Editing a minibinder against a NucA/NucB deoxyribonuclease

The site on this target posed a problem of mixed chemistry. Arginine and lysine side chains lay near acidic ones, and part of the surface was a loop with exposed backbone. A binder had to fit among these charges and make up for the water it displaced from them. The target was the deoxyribonuclease NucA/NucB from Bacteroidales, possibly a single domain of it, and the binder was a 93-residue minibinder. All structures and binding effects described here were computed, and none was measured.

Target sequence: MKEVDADTHKVEVTISKSDYPETGQHIEDAIVSGKPDIVTIARDKAKQNRANSLRGIKTRPKLDRDEWPMAMFKEGGTNADIRHISASDNRGAGSAIGNALIDYPNGTKVKVIIKNR

Starting design: EKYIKVSYKQLSALLDKFQEEGEEVKSAEEIANELKENGFSPNDVILVLVKRIIDKDGEVYELEFYFKNGEAFAIDISEEQYELFVKELKENQ

The two are predicted to dock like this:
């Protein structure tokens, strides 16, 4: 992650497809389909966002129901893009994103960047 | 991830016990209704997993229901409710 001086966001988080190929591809595809790449931290909404986004979505062995935007962001919830991806990829990427943002409060604007390498 | 296998009957009995003890957790009725609202029949459940996982949303506690047709669906529970299950099932195992 890095802090930036931009009007639209304060923090950039980069996700490499070489490290998290399924999460990276999911987020990239979701953004191409019209989901936001600038998201707002809203941890107080995470439980409701997760319930809304995963409504009716089956679970599958060894896969997680991946959400973009993630439930920790204001833009998550009902309109999130859902994809079953490997649990190891999803949980690794989630840890990396969570650690990158751990010190930033609710309301922080974050741009997510996907890199191929 | 950690999980404990239970039957739906055993789950329902524990949920009733927690409610009778005054615990502020999802009841058996609320769980059954949540399944129905998501398009799943409680009568088709063949197995339940009480789960703790750490995914992209952080530490998540779930009841994962397996159905006669091979499908599965998970309902979120609170950490408090998960700990109540662990206490009862661990002490009874």
């Amino acid at each position: 992650m890095k802090e930036v001086d931009a009007d639209t966001h304060k923090v950039e988080v980069t996700i490499s497809k070489s490290d998290y190929p399924e999460t990276g591809q999911h987020i990239e595809d979701a953004i191409v389909s019209g989901k936001p790449d600038i998201v707002t931290i809203a941890r107080d909404k995470a439980k409701q966002n997760r319930a809304n986004s995963l409504r009716g979505i089956k679970t599958r062995p060894k896969l997680d129901r991946d959400e973009w935007p993630m439930a920790m962001f204001k833009e998550g919830g009902t309109n999130a893009d859902i994809r079953h991806i490997s649990a190891s990829d999803n949980r690794g990427a989630g840890s990396a994103i969570g650690n990158a943002l751990i010190d930033y409060p609710n309301g922080t604007k974050v741009k997510v960047i996907i890199k191929n390498r | 991830e950690k999980y404990i296998k239970v039957s739906y009957k055993q789950l329902s009995a524990l949920l009733d016990k927690f409610q009778e003890e005054g615990e502020e957790v999802k009841s058996a009725e609320e769980i059954a209704n949540e399944l129905k609202e998501n398009g799943f029949s409680p009568n088709d459940v063949i197995l339940v997993l009480v789960k703790r996982i750490i995914d992209k949303d952080g530490e998540v506690y779930e009841l994962e229901f397996y159905f006669k047709n091979g499908e599965a669906f998970a309902i979120d529970i609170s950490e408090e409710q998960y700990e109540l299950f662990v206490k009862e099932l661990k002490e009874n195992q």

Trial 1. The edit E71L replaced a glutamate on the binder's fourth strand that lay against target K58 and formed a salt bridge with it. The variant ranked far worse than the starting design and was dropped. It could not be placed reliably on the target. Leucine offers a hydrocarbon surface but no charge, so the loss of the ion pair with the lysine was the likely cause.

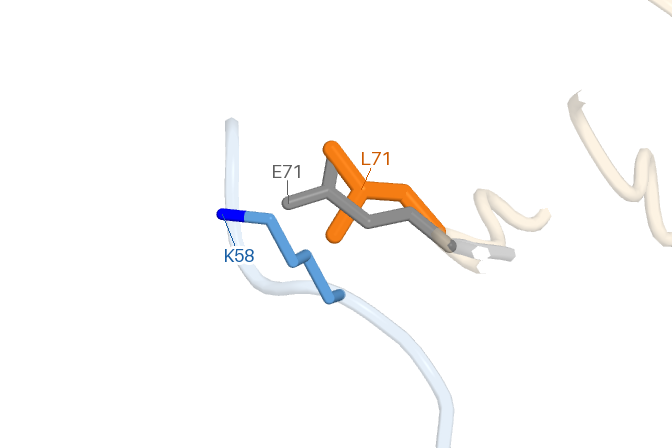
E71L laid onto the earlier design's pose near target K58, with the old side chain in gray, the new one in orange and the target in blue. Throughout, dashed lines are the polar contacts of just the one model drawn; a bond that most other predictions lack is treated as absent in the text.

Trial 2. D55Q changed a binder loop aspartate that formed a salt bridge with target R50, rested against target R91 and sat close to the like charge of target D64. Predicted binding was greatly reduced, and the starting design stayed. The glutamine hydrogen-bonded to target R50 and D64, but the contact with R91 disappeared, and binder D57 also lost its salt bridge to R50. Relief from the nearby negative charge apparently counted for less than ion pairing with the arginine.

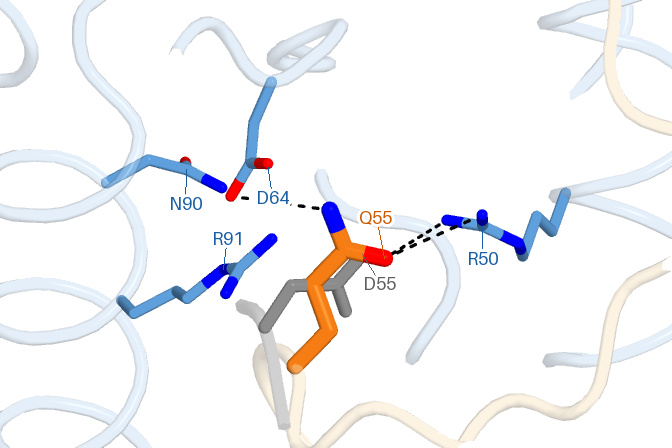
D55Q with target R50, D64, N90 and R91.

Trial 3. In the binder's second helix, N38 touched target G56 and hydrogen-bonded to its backbone; the edit was N38F. Predicted affinity increased, making this the best design so far. The phenylalanine gave up the hydrogen bond but lay against both R55 and G56 of the target. Glycine leaves the backbone uncovered, and a flat ring probably made good use of that surface and of the neighboring arginine.

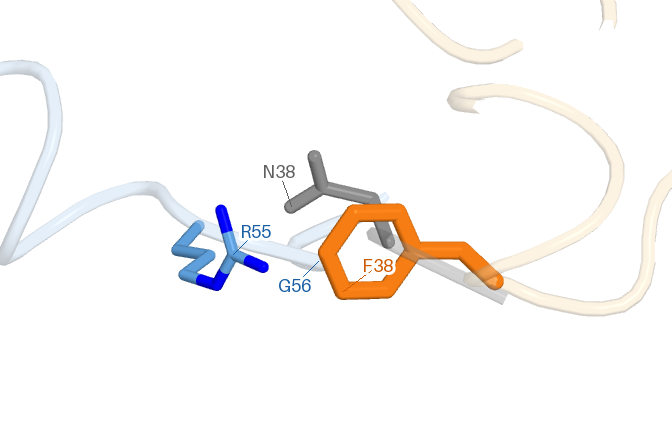
N38F with target R55 and G56.

Trial 4. E1D, F38M and A74L were made together. Binder E1 had formed a salt bridge with target R91, F38 had covered target R55 and G56, and A74, on the fourth strand, had only grazed target T59 and R65. The combination ranked far worse and was discarded. No dependable model of the complex emerged. A shorter reach to the arginine, loss of the ring or crowding by the leucine could each have contributed.

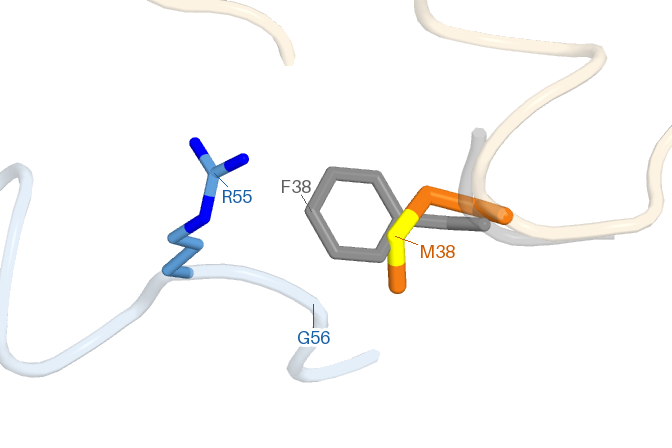
F38M laid onto the earlier design's pose, with target R55 and G56.

Trial 5. E71Y, A72D and F73T rewrote a stretch of the binder's fourth strand. E71 had paired with target K58, A72 had made a backbone-to-backbone hydrogen bond with target T59, and F73 had rested on target G56 and I57. Predicted binding was much weaker, so none of the edits was kept. The position of the binder became uncertain. Removing the charge at 71 echoed trial 1, but the lost ring at 73 and the new charge at 72 were also plausible causes.

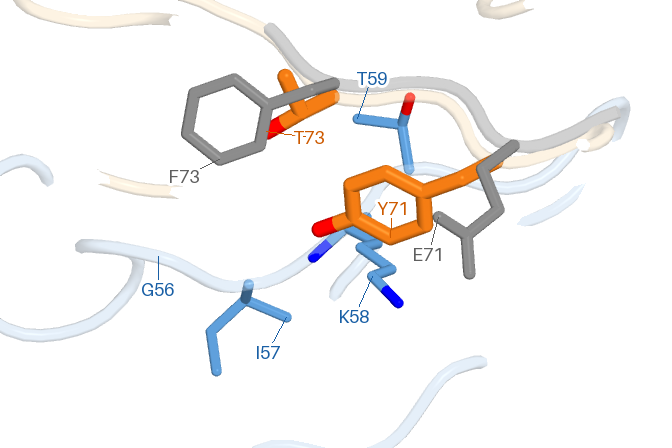
E71Y and F73T laid onto the earlier design's pose, with target G56, I57, K58 and T59.

Trial 6. The edits were E64R and E71G. Binder E64, on the third strand, had hydrogen-bonded to target T59, while E71 had supplied the salt bridge to target K58. Predicted affinity decreased sharply, and the pair was set aside. The model settled on no trustworthy arrangement of the two chains. Taking away two carboxylates and adding a positive charge probably suited this basic part of the target poorly, and glycine may also have loosened the strand.

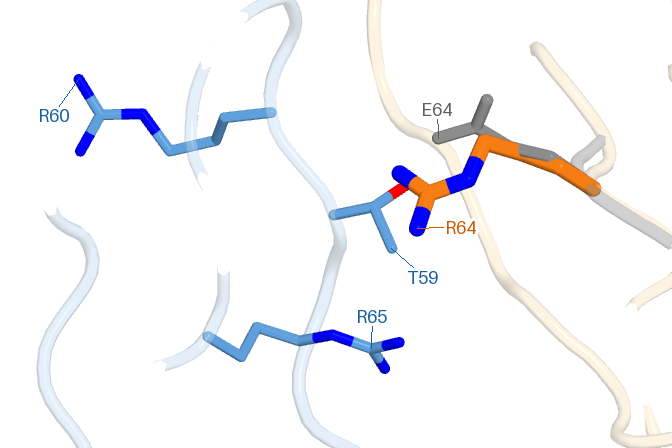
E64R laid onto the earlier design's pose, with target T59, R60 and R65.

Trial 7. I53L altered a residue on the binder's second strand that just brushed target R91. Predicted binding was essentially unchanged, and the isoleucine was retained. Leucine made the same marginal contact, which suggested that the branching of the side chain mattered little here.

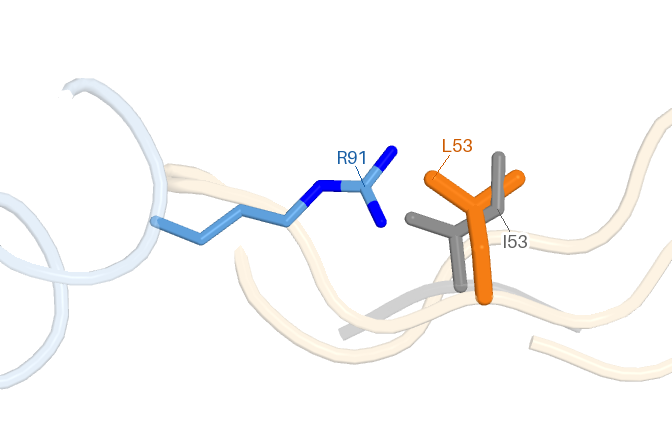
I53L with target R91.

Trial 8. R52A removed a long, positive side chain from the binder's second strand, where it had made no lasting contact with the target. The variant ranked about the same and was not adopted. Alanine did not engage the target either, so this charge seemed to contribute little to the interface.

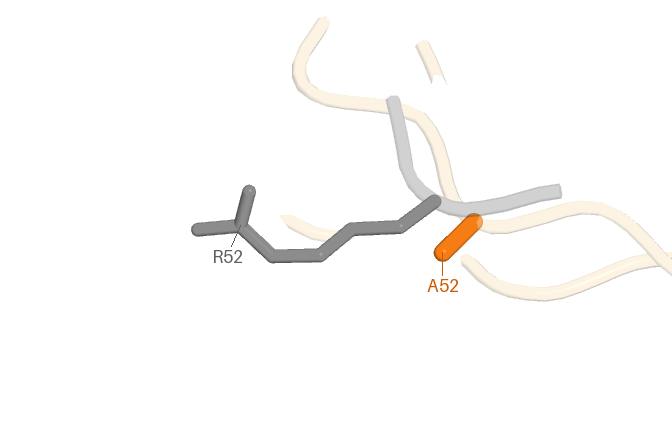
R52A, with no target residue close enough to be drawn.

Trial 9. Q19K added a positive charge to the binder's first helix, in place of a glutamine with no consistent target contact. Predicted affinity stayed about level, and the edit was left out. The lysine also found no partner, and was presumably too far away for its charge to matter.

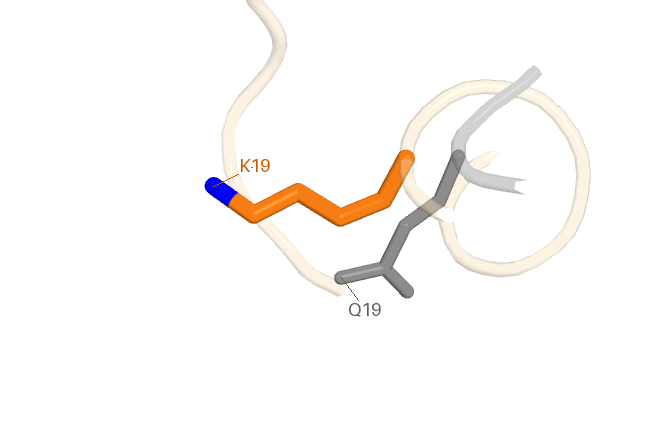
Q19K, with no target residue near enough to be shown.

Trial 10. F38Y added a hydroxyl to the binder ring that lay against target R55 and G56. Predicted binding was weaker, and phenylalanine stayed. The tyrosine kept both contacts and gained a hydrogen bond to target R55, so the contacts alone did not explain the decline. One possibility was that the new bond failed to repay the cost of stripping water from the hydroxyl.

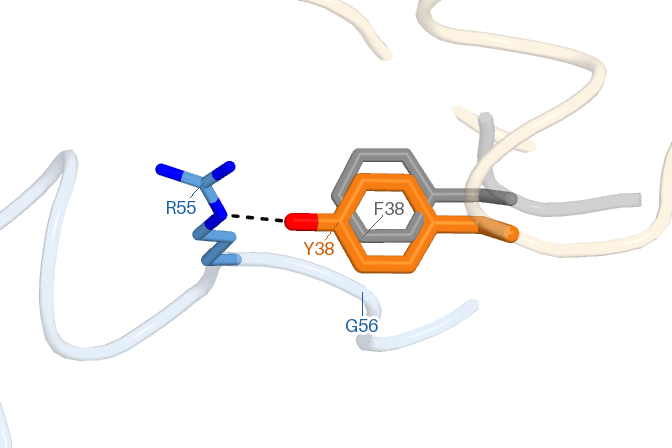
F38Y with target R55 and G56.

Trial 11. F18Y made the same chemical change in the binder's first helix, at a phenylalanine that did not regularly touch the target. The ranking hardly moved, and the best design so far stood. The tyrosine likewise stayed out of the interface, which probably accounted for the lack of effect.

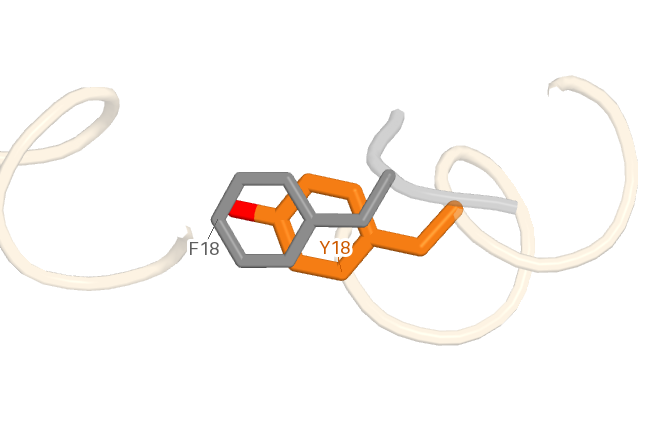
F18Y, with no target residue close enough to be drawn.

Trial 12. F38L and I53A shrank two binder side chains, the ring over target R55 and G56 and the isoleucine at the fringe of target R91. This variant ranked far worse and was not carried forward. Leucine reached G56 but no longer R55, and the alanine lost touch with the target. Binder I54 gained a backbone hydrogen bond to target R91, while binder D55 lost its contact with that arginine. Reduced coverage at 38 would fit trial 3, but the effect of I53A could not be separated from it.

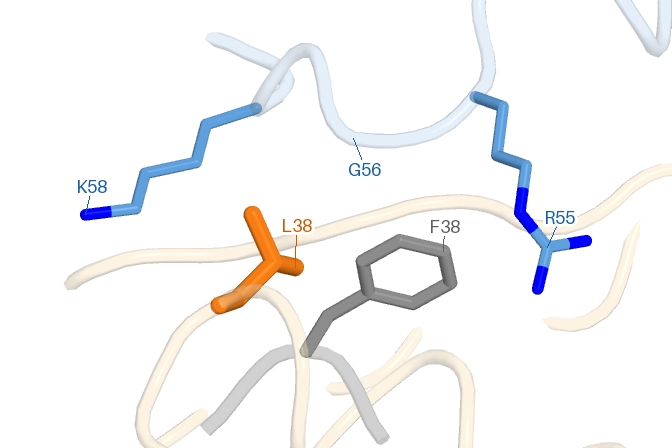
F38L with target R55, G56 and K58.

Trial 13. E34N was combined with F73Y. Binder E34, in the second helix, had no persistent target contact, whereas F73 lay on target G56 and I57. Predicted binding was improved, and both edits entered the best design so far. N34 remained out of contact. Y73 preserved the ring's contacts and added a hydrogen bond to the backbone of target G56. That bond was the most visible explanation, although neither edit was tested alone.

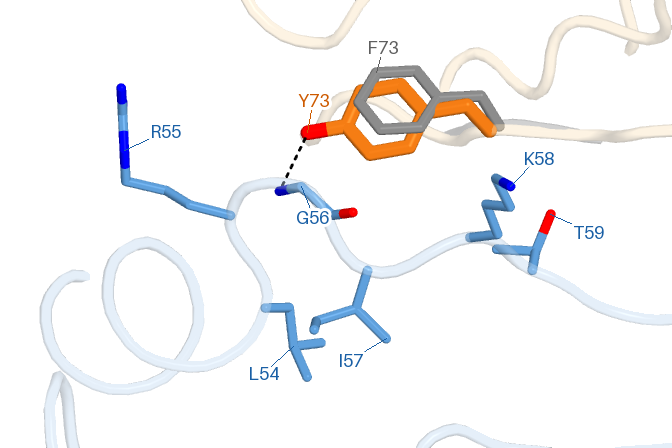
F73Y with the target stretch from L54 to T59, including G56 and I57.

Trial 14. Y73D put a small acid in place of the binder tyrosine that covered target G56 and I57 and hydrogen-bonded to the G56 backbone. Predicted affinity decreased steeply, so the tyrosine remained. The aspartate touched only target K58, without forming a salt bridge. Binder F38 lost its contact with target R55 and binder F40 its contact with K58, though binder K56 gained a hydrogen bond to the backbone of target E67. The ring at 73 therefore seemed to help seat its aromatic neighbors as well as cover the loop itself.

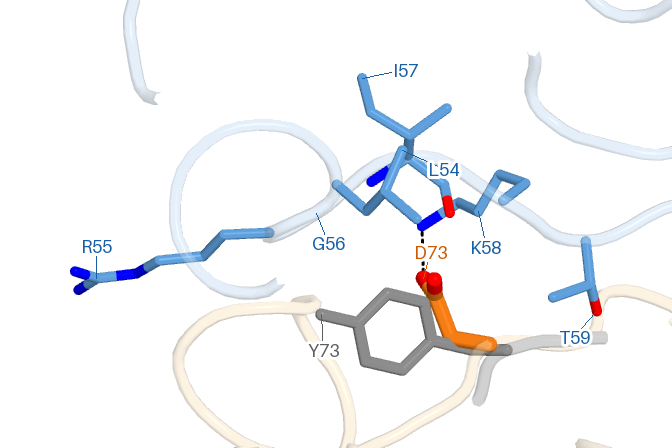
Y73D with target residues L54 to T59, including G56, I57 and K58.

Trial 15. E64Q and D76G each removed a negative charge from the binder's strands. E64 had hydrogen-bonded to target T59, and D76 had formed a salt bridge with target R50. Predicted binding was much reduced, and both acids were kept. The variant gave no credible bound structure. As in trial 2, losing a partner for R50 may have been costly, but the change at 64 or the flexibility of glycine could also have been responsible.

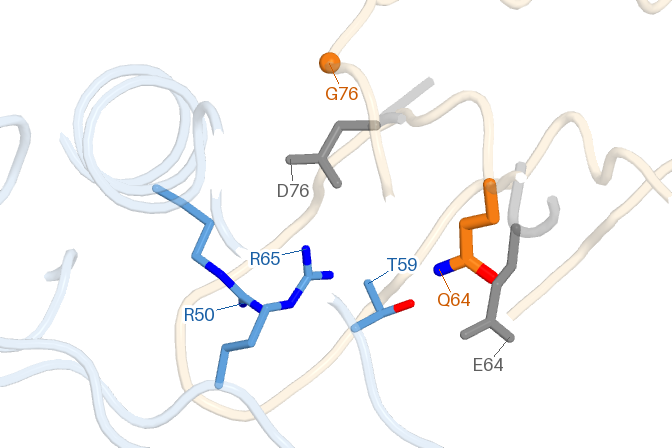
E64Q and D76G laid onto the earlier design's pose, with target R50, T59 and R65.

Trial 16. The edits were V6A, K56Q and E71D. Binder V6, on the first strand, had no regular target contact. Binder K56, in a loop, formed a salt bridge with target D66, hydrogen-bonded to target N90 and touched target M70 and G94. Binder E71 paired with target K58. The variant ranked better, and all three edits were kept. Q56 gave up the salt bridge but hydrogen-bonded to target E67 and the backbone of target R65, while lying against target D66, E67 and N90. D71 preserved the contact and ion pair with K58, and A6 stayed clear of the target. A neutral amide may have suited this patch of mixed charge, but no single edit could be credited.

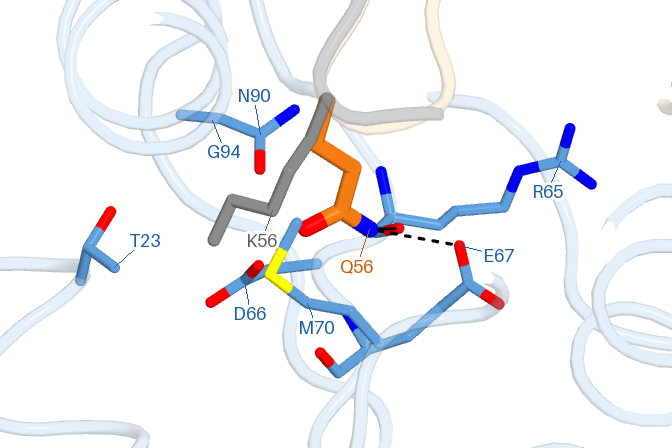
K56Q with target T23, R65, D66, E67, M70, N90 and G94.

The design from trial 16 was the best overall. It carried V6A, E34N, N38F, K56Q, E71D and F73Y, ranked far better than the starting design and had a confidently predicted interface. Its model also showed a salt bridge between binder E37 and target R55.

Final design: EKYIKASYKQLSALLDKFQEEGEEVKSAEEIANNLKEFGFSPNDVILVLVKRIIDQDGEVYELEFYFKNGDAYAIDISEEQYELFVKELKENQ

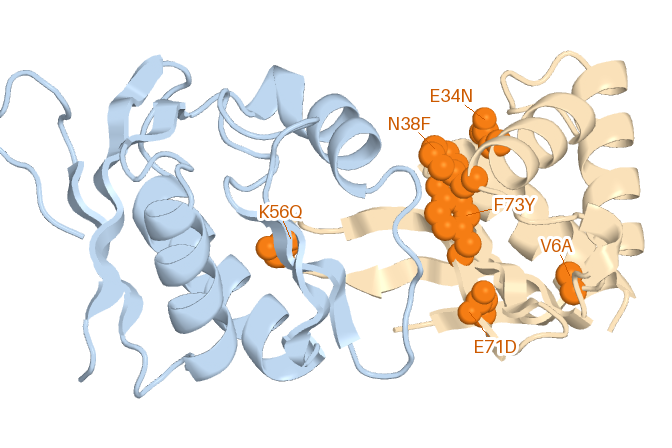
The whole final complex, with the target in pale blue, the binder in pale orange and the side chains that differ from the start as orange spheres.

The predictions favored a binder that met the target's basic residues with acids. Binder D55, D57, E62 and D76 surrounded target R50, with E62 also reaching target R65, and binder E1 paired with target R91. Position 71 called for a carboxylate facing target K58: glutamate and aspartate both served, and every variant lacking one ranked far worse. Among these acids, only 55 and 71 were edited alone.

Over the target loop from R55 to K58, the predictions favored aromatic rings, with phenylalanine at binder position 38 and tyrosine or phenylalanine at 73, alongside F40. Binder A72 and E64 held target T59 through hydrogen bonds. Glutamine at binder position 56 and tyrosine at 73 belonged to the best design, though each arrived with other edits.

The changes to avoid, by these predictions, were neutralizing the acids that faced target R50 and K58, replacing either ring at binder positions 38 and 73 with a smaller side chain, and adding a hydroxyl at 38. New hydrogen bonds did not by themselves ensure a better ranking, and the single edits at binder positions 18, 19, 52 and 53 made little difference.